# Nanobody variants against the lambda phage tail tube protein N-terminal domain-containing protein

Target sequence: MAKRAVGTKLLIGTVPVGGLTSIGGIEKTADTLDTTTLDSDGGYRTFTGGFKDGGEVSLSGYLEPDDEGQVAMDTAFEAGDTRAFKIVFPAELSASWEFNGVVTGFSTGAELEELVSFESTIKVSGKPSLVIAP

Starting nanobody, numbered sequentially along the chain: EVQLVESGGGLVQPGGSLRLSCAASGFTISSYFMSWVRQAPGKGLEWIGYISTKGRIAYNPSLKSLVTISRDNSKNTLYLQMNSLRAEDTATYYCTAISILNIGYPGGMDYWGQGTTVTVSS

Structure prediction before any mutation:
Amino acid sequence: MAKRAVGTKLLIGTVPVGGLTSIGGIEKTADTLDTTTLDSDGGYRTFTGGFKDGGEVSLSGYLEPDDEGQVAMDTAFEAGDTRAFKIVFPAELSASWEFNGVVTGFSTGAELEELVSFESTIKVSGKPSLVIAP
Amino acid sequence: EVQLVESGGGLVQPGGSLRLSCAASGFTISSYFMSWVRQAPGKGLEWIGYISTKGRIAYNPSLKSLVTISRDNSKNTLYLQMNSLRAEDTATYYCTAISILNIGYPGGMDYWGQGTTVTVSS
């Protein structure tokens, strides 16, 4: 099933973060634990799963000082605590990611054609949930 | 002392309309995100919508056609107009406030009212 990024929104709490041009996807990973013994077949190493990581979400956009969502992101960065987020995919997909995260980056970049870019990073805390609406 | 006092709840027949009020004291409602939240018996909390410090309004998409949020800053009062009420709209309705500093905090809102009960029954 193909994904289309146009119309994707990021919410902090229930408040949309405006001015976004890019919302990175959630990339879950897991460590591996080596279980190899001297009796391993063919001399190959064996493994099992370790701790899981919900990943990071990268955001790019243009600075909009009056956008209450962008102000909330900056505020969350300064607080350094866990906030609730939602990535809402376009309506035809009827899906969203719901997760808790810590805003670990918030920066503004070089002016591009009279626009100031911003970038932000959210570290996922705990397990993100993919929610499919009926 | 901060207080949010809801009023206007009661018994209403299906298809009816009701306007809830939330009188705030101890703070200025235009400086907060003011929200309505409801809880049906035995169910979890359901967000209805907010009005931002700048007057921007957002609704839960499933309720958008049934509700209207407004405020009167001169009376420091938040309103919820509900139309075409159904039995599933029976709930306790809460007025809440959150500063922009706390948006997204998992612990909830800065201030909660005690709620007003709406019963939709024939």

All structures and effects of sequence changes described here are inferred from computational predictions, not measured.

## 1. Ile100Val

The starting nanobody is the first baseline. Its Ile100, in CDR3, rests against target Glu68 and Val71. What happens when Ile100Val shortens this side chain?

Result: The variant is predicted to bind far more weakly, and the baseline stands. No reliable binding arrangement emerges, so the contacts cannot explain why one methyl group matters so much.

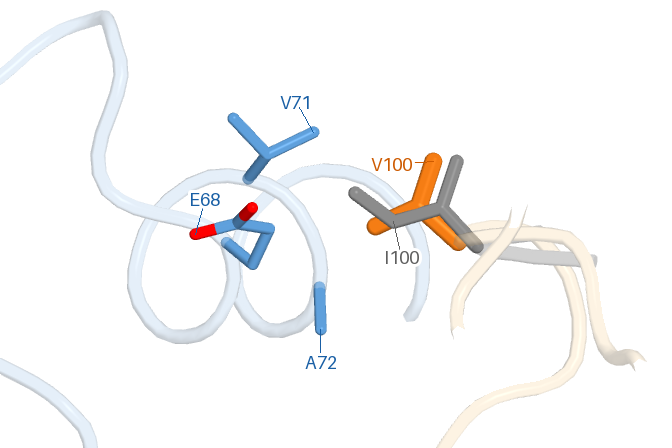
Ile100Val, with the old side chain in gray, the new one in orange, and target Glu68, Val71 and Ala72 in blue. Throughout, dashed lines are the polar contacts of just the one model drawn; the text follows the consensus of the predictions, so the two can differ.

## 2. Thr53Val

In CDR2, Thr53 hydrogen-bonds to target Glu68 through both its backbone and its side chain. How does the similarly sized valine of Thr53Val fare?

Result: A large loss of affinity is expected, so threonine stays. The nanobody can no longer be placed with confidence. Valine has a methyl where threonine has a hydroxyl, which probably deprives the target carboxylate of a partner in this baseline.

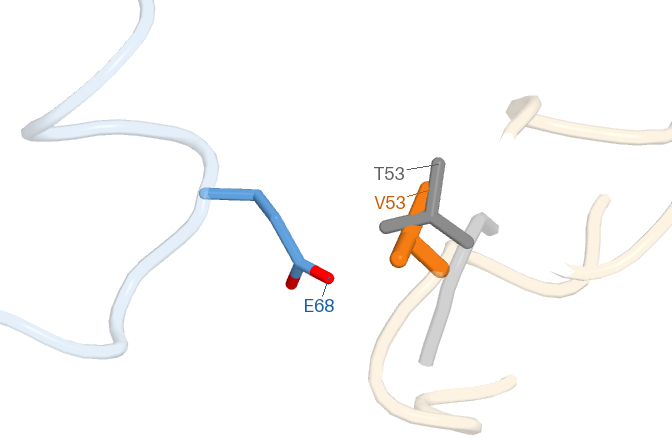
Thr53Val beside target Glu68.

## 3. Gly104Ile

The backbone of CDR3 Gly104 forms a hydrogen bond with the backbone of target Ala84. What follows when Gly104Ile adds a side chain here?

Result: The substitution is predicted to be strongly deleterious and is dropped. The model finds no convincing complex. Where the backbones approach so closely, there may be no room for a branched side chain.

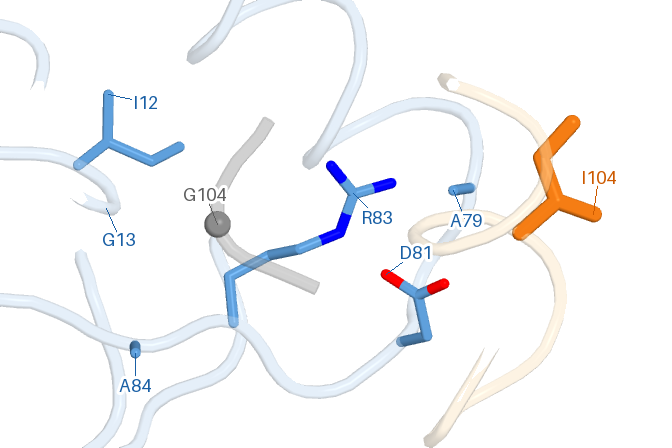
Gly104Ile overlaid on the baseline pose, with target Ile12, Gly13, Ala79, Asp81, Arg83 and Ala84.

## 4. Ile103Phe

Ile103 of CDR3 nestles among target Ile12, Val15 and Ala72, while its backbone hydrogen-bonds to target Arg83. How does Ile103Phe affect binding?

Result: Much weaker binding is predicted, and isoleucine remains. The variant's position on the target is uncertain. Phenylalanine is also hydrophobic, so the likely problem is the size and shape of its rigid ring.

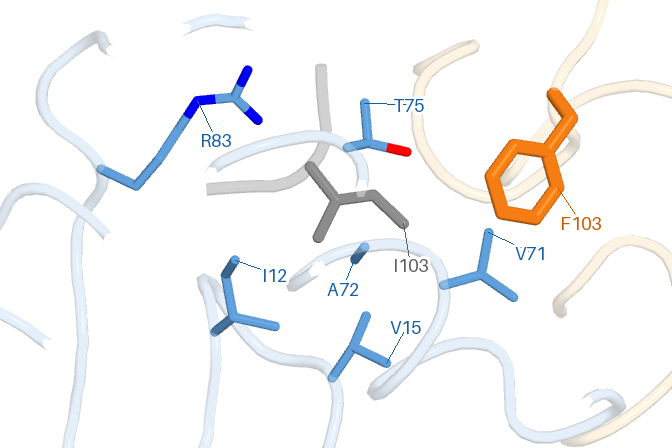
Ile103Phe overlaid on the baseline pose, with target Ile12, Val15, Val71, Ala72, Thr75 and Arg83.

## 5. Ile100Pro

CDR3 Ile100 touches target Glu68 and Val71. What does Ile100Pro do?

Result: This variant is predicted to bind far more tightly and becomes the baseline. Pro100 itself makes no consistent contact with the target. Elsewhere, binder Lys54 gains a hydrogen bond to the backbone of target Asp66, and the backbone of binder Thr53 loses its bond to target Glu68.

These contacts do not readily explain so large a gain. Proline restricts backbone rotation and may hold CDR3 in a shape suited to the target, which neither isoleucine nor valine would enforce.

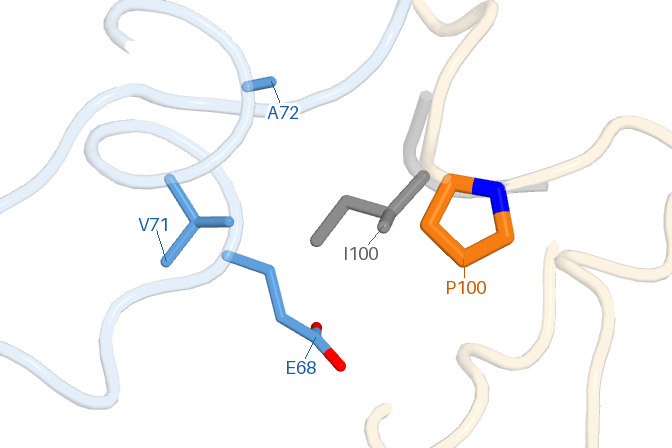
Ile100Pro near target Glu68, Val71 and Ala72.

## 6. Asn102Trp

In the baseline, now carrying Pro100, CDR3 Asn102 only grazes target Arg83. What is the effect of Asn102Trp?

Result: Tryptophan is expected to reduce affinity sharply and is not kept. No dependable bound structure is obtained. An aromatic ring can stack against arginine, but here its bulk may disturb the loop, or asparagine may have a structural role that tryptophan cannot fill.

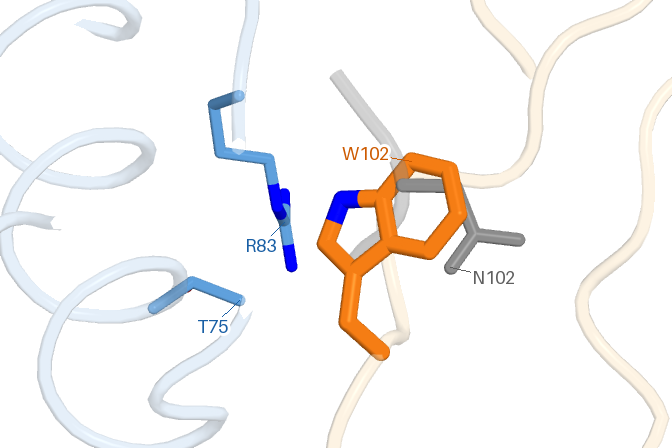
Asn102Trp overlaid on the baseline pose, with target Thr75 and Arg83.

## 7. Phe33Leu

Phe33 in CDR1 lies against target Val15 and Glu68. How does Phe33Leu compare with the baseline?

Result: It is predicted to bind more weakly, so phenylalanine stays. Leu33 still meets Glu68 but no longer reaches Val15. Binder Ser52 picks up a packing contact with Glu68, while binder Arg56 loses its hydrogen bond to the backbone of target Asp66. The broader aromatic ring probably spans this surface better than leucine can.

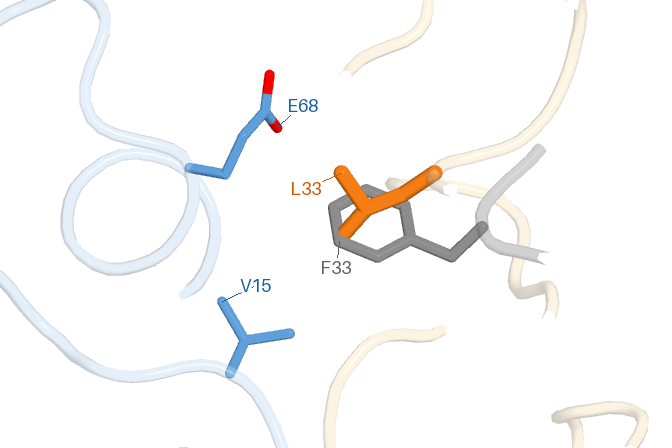
Phe33Leu with target Val15 and Glu68.

## 8. Gly104Pro

CDR3 Gly104 is hydrogen-bonded, backbone to backbone, with target Ala84. What comes of Gly104Pro?

Result: Proline is predicted to be highly deleterious here, and the baseline is unchanged. The model cannot settle on a binding mode. Proline lacks an amide hydrogen and constrains the backbone, either of which could disrupt the pairing. Since isoleucine also fares badly, the simplest inference is that this site needs glycine's small size or its unusual backbone angles.

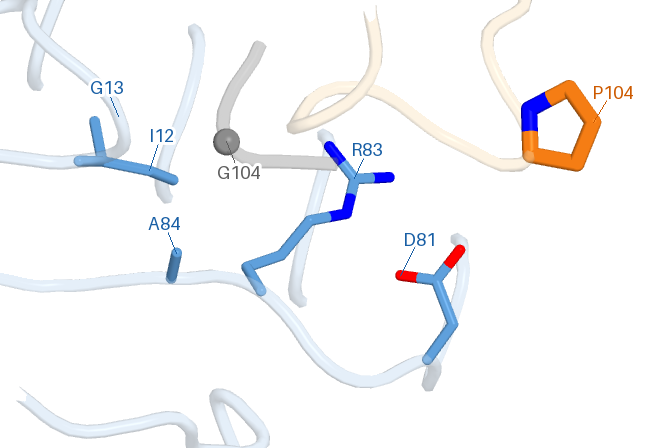
Gly104Pro overlaid on the baseline pose, with target Ile12, Gly13, Asp81, Arg83 and Ala84.

## 9. Asn102Glu

CDR3 Asn102 makes marginal contact with the positively charged target Arg83. What happens when Asn102Glu introduces a negative charge?

Result: The variant is predicted to bind much more weakly and is set aside. Its placement is unreliable, giving no evidence of a salt bridge. As with tryptophan, the cost may come from losing asparagine's influence on the loop.

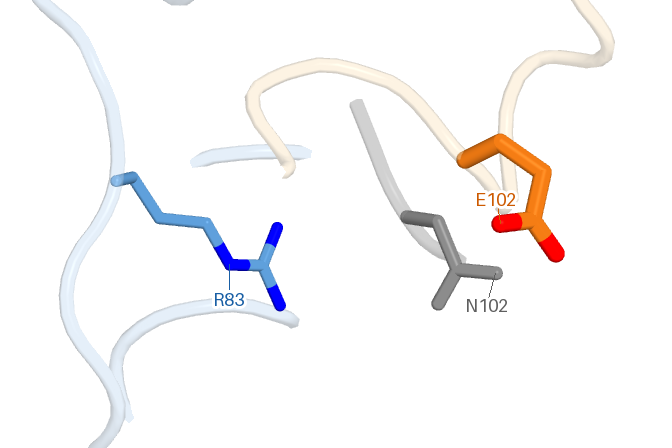
Asn102Glu beside target Arg83.

## 10. Ile103Glu

CDR3 Ile103 contacts target Ile12, Val15 and Ala72, with a backbone hydrogen bond to target Arg83. How does Ile103Glu fare?

Result: Affinity is expected to fall steeply, and Ile103 is retained. No well-defined complex is predicted. Burying a carboxylate among nonpolar side chains would strip away its water with little compensation, a likely reason for the loss.

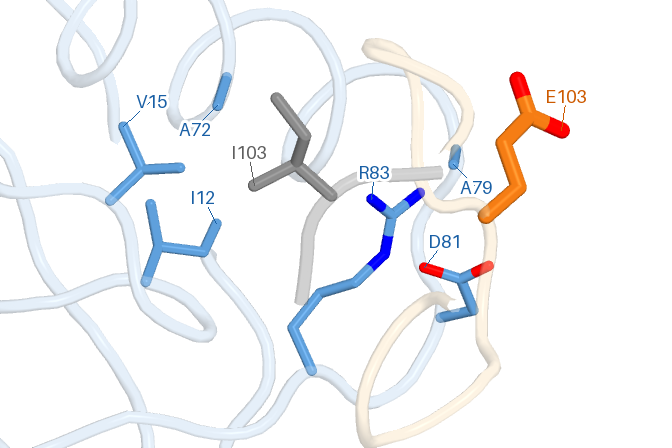
Ile103Glu overlaid on the baseline pose, with target Ile12, Val15, Ala72, Ala79, Asp81 and Arg83.

## 11. Tyr50Leu

Tyr50 in CDR2 leans on target loop residues Thr14 and Val15. What does Tyr50Leu change?

Result: The substitution is predicted to be deleterious and is not carried forward. Leu50 touches the same residues, so the contacts alone do not account for the difference. Tyrosine's flat ring may cover the loop more fully.

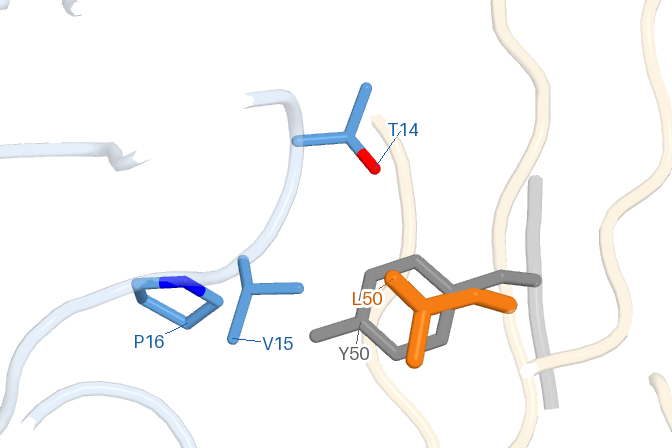
Tyr50Leu with target Thr14, Val15 and Pro16.

## 12. Pro106Leu

Pro106 in CDR3 sits against target Thr82 and Arg83. What is the effect of Pro106Leu?

Result: Leucine is expected to enhance affinity, and it joins Pro100 in the baseline. Leu106 keeps proline's contacts and also reaches Ala84 and Asn100 in the target's strands. The longer nonpolar side chain probably helps by covering surface that the compact proline ring leaves exposed.

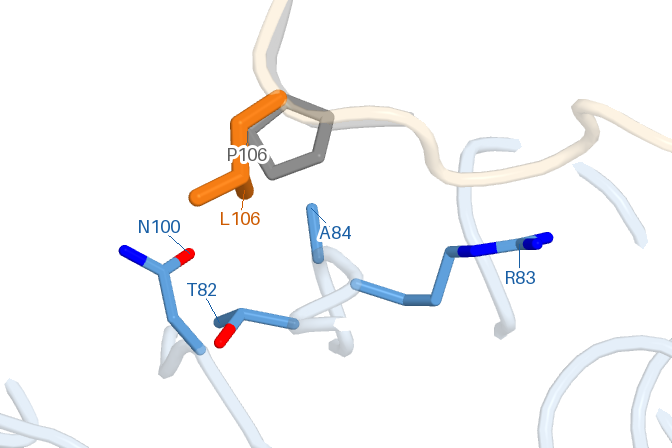
Pro106Leu with target Thr82, Arg83, Ala84 and Asn100.

## 13. Phe33Arg

CDR1 Phe33 touches both the nonpolar Val15 and the acidic Glu68 of the target. How does the baseline respond to Phe33Arg?

Result: Far weaker binding is predicted, so Phe33 stays. The variant has no trustworthy docked arrangement. Arginine could in principle pair with Glu68, but its charge probably suits Val15 poorly. Together with the leucine variant, this suggests a preference for a broad, nonpolar ring.

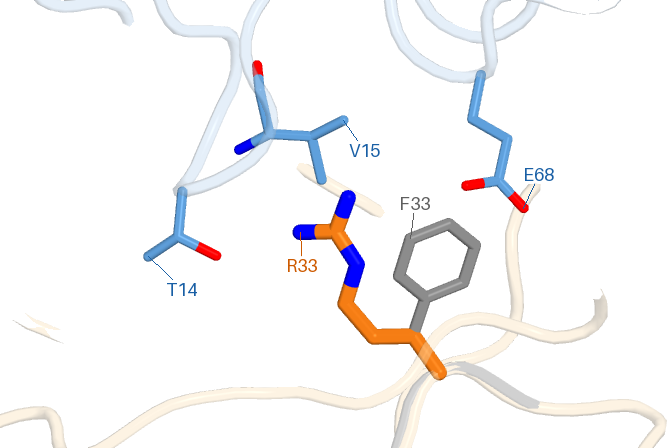
Phe33Arg overlaid on the baseline pose, with target Thr14, Val15 and Glu68.

## 14. Leu106Ile

CDR3 Leu106 meets target Thr82, Arg83, Ala84 and Asn100. What happens when Leu106Ile moves the side chain's branch point?

Result: The change is predicted to be about neutral, and the baseline keeps leucine. Ile106 reaches the same target residues, which suggests that size and hydrophobicity matter more here than exact branching.

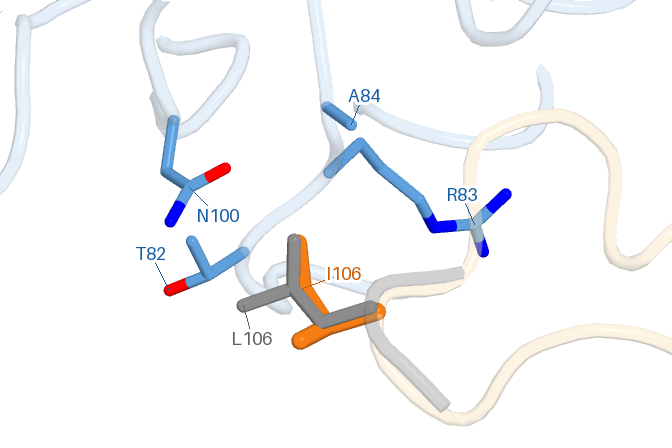
Leu106Ile with target Thr82, Arg83, Ala84 and Asn100.

## 15. Asn102Gln

CDR3 Asn102 just brushes target Arg83. How does Asn102Gln, which keeps the amide and adds a methylene group, compare?

Result: It is predicted to bind far more weakly, so asparagine remains. Gln102 makes similarly faint contact with Arg83, leaving the loss unexplained by the interface. Tryptophan, glutamate and glutamine all fare badly, so asparagine's short side chain may be needed to shape the loop, consistent with its frequent role in tight turns.

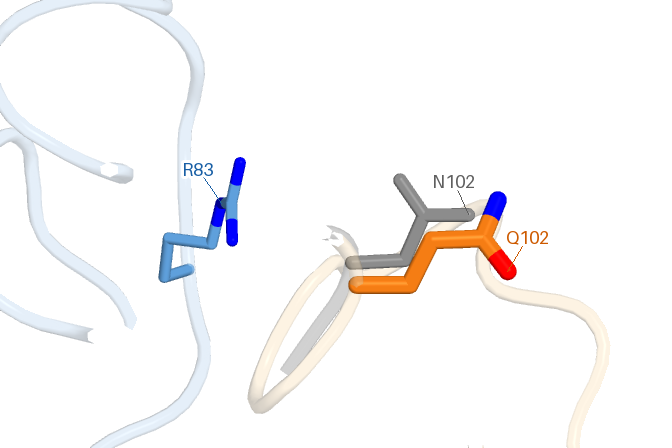
Asn102Gln beside target Arg83.

## 16. Ile103Lys

CDR3 Ile103 lies on target Ile12, Val15 and Ala72, and its backbone bonds to target Arg83. What follows from Ile103Lys?

Result: Lysine is expected to reduce affinity greatly and is not adopted. The model gives no credible placement on the target. With either charge and an aromatic ring all disfavored, this patch appears to need a compact aliphatic side chain.

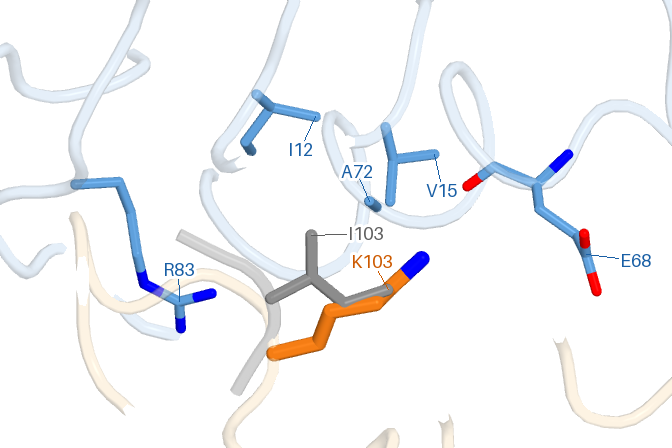
Ile103Lys overlaid on the baseline pose, with target Ile12, Val15, Glu68, Ala72 and Arg83.

## The final design

The best design in the series is Ile100Pro + Pro106Leu. It is predicted to bind far more tightly than the starting nanobody, although confidence in its modelled interface is only moderate.

Final sequence: EVQLVESGGGLVQPGGSLRLSCAASGFTISSYFMSWVRQAPGKGLEWIGYISTKGRIAYNPSLKSLVTISRDNSKNTLYLQMNSLRAEDTATYYCTAISPLNIGYLGGMDYWGQGTTVTVSS

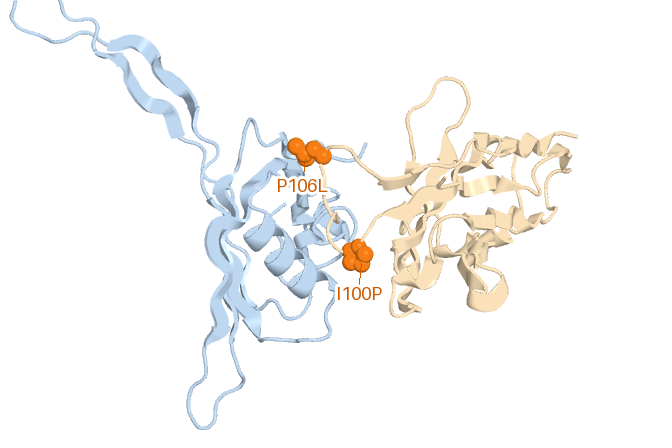
The final complex, with the target in pale blue, the binder in pale orange, and the side chains from Ile100Pro + Pro106Leu as orange spheres.

## What this target wants from a binder

The predictions favor a CDR3 that combines backbone hydrogen bonds with aliphatic packing. The backbones of binder Leu101 and Ile103 bond to target Arg83, and that of Gly104 bonds to target Ala84. Isoleucine at binder position 103 suits the hydrophobic patch of target Ile12, Val15 and Ala72. Leucine or isoleucine at binder position 106 extends the interface to target Ala84 and Asn100.

They also favor proline at binder position 100, asparagine at 102 and glycine at 104, probably for the loop shape these residues allow. A residue with little direct contact is therefore not necessarily free to change.

Outside CDR3, aromatic rings are preferred at binder positions 33 and 50, beside target Val15. Binder Ser52, Lys54 and Arg56 supply polar partners around target Asp66 and Glu68, though no variant tests them. Threonine is favored over valine at position 53 in the starting design, but it is not among the final design's contacts.

The predictions argue against charge or an aromatic ring at binder position 103, longer side chains at 102, isoleucine or proline at 104, valine at 100, arginine at 33, and leucine in place of either ring at 33 or 50.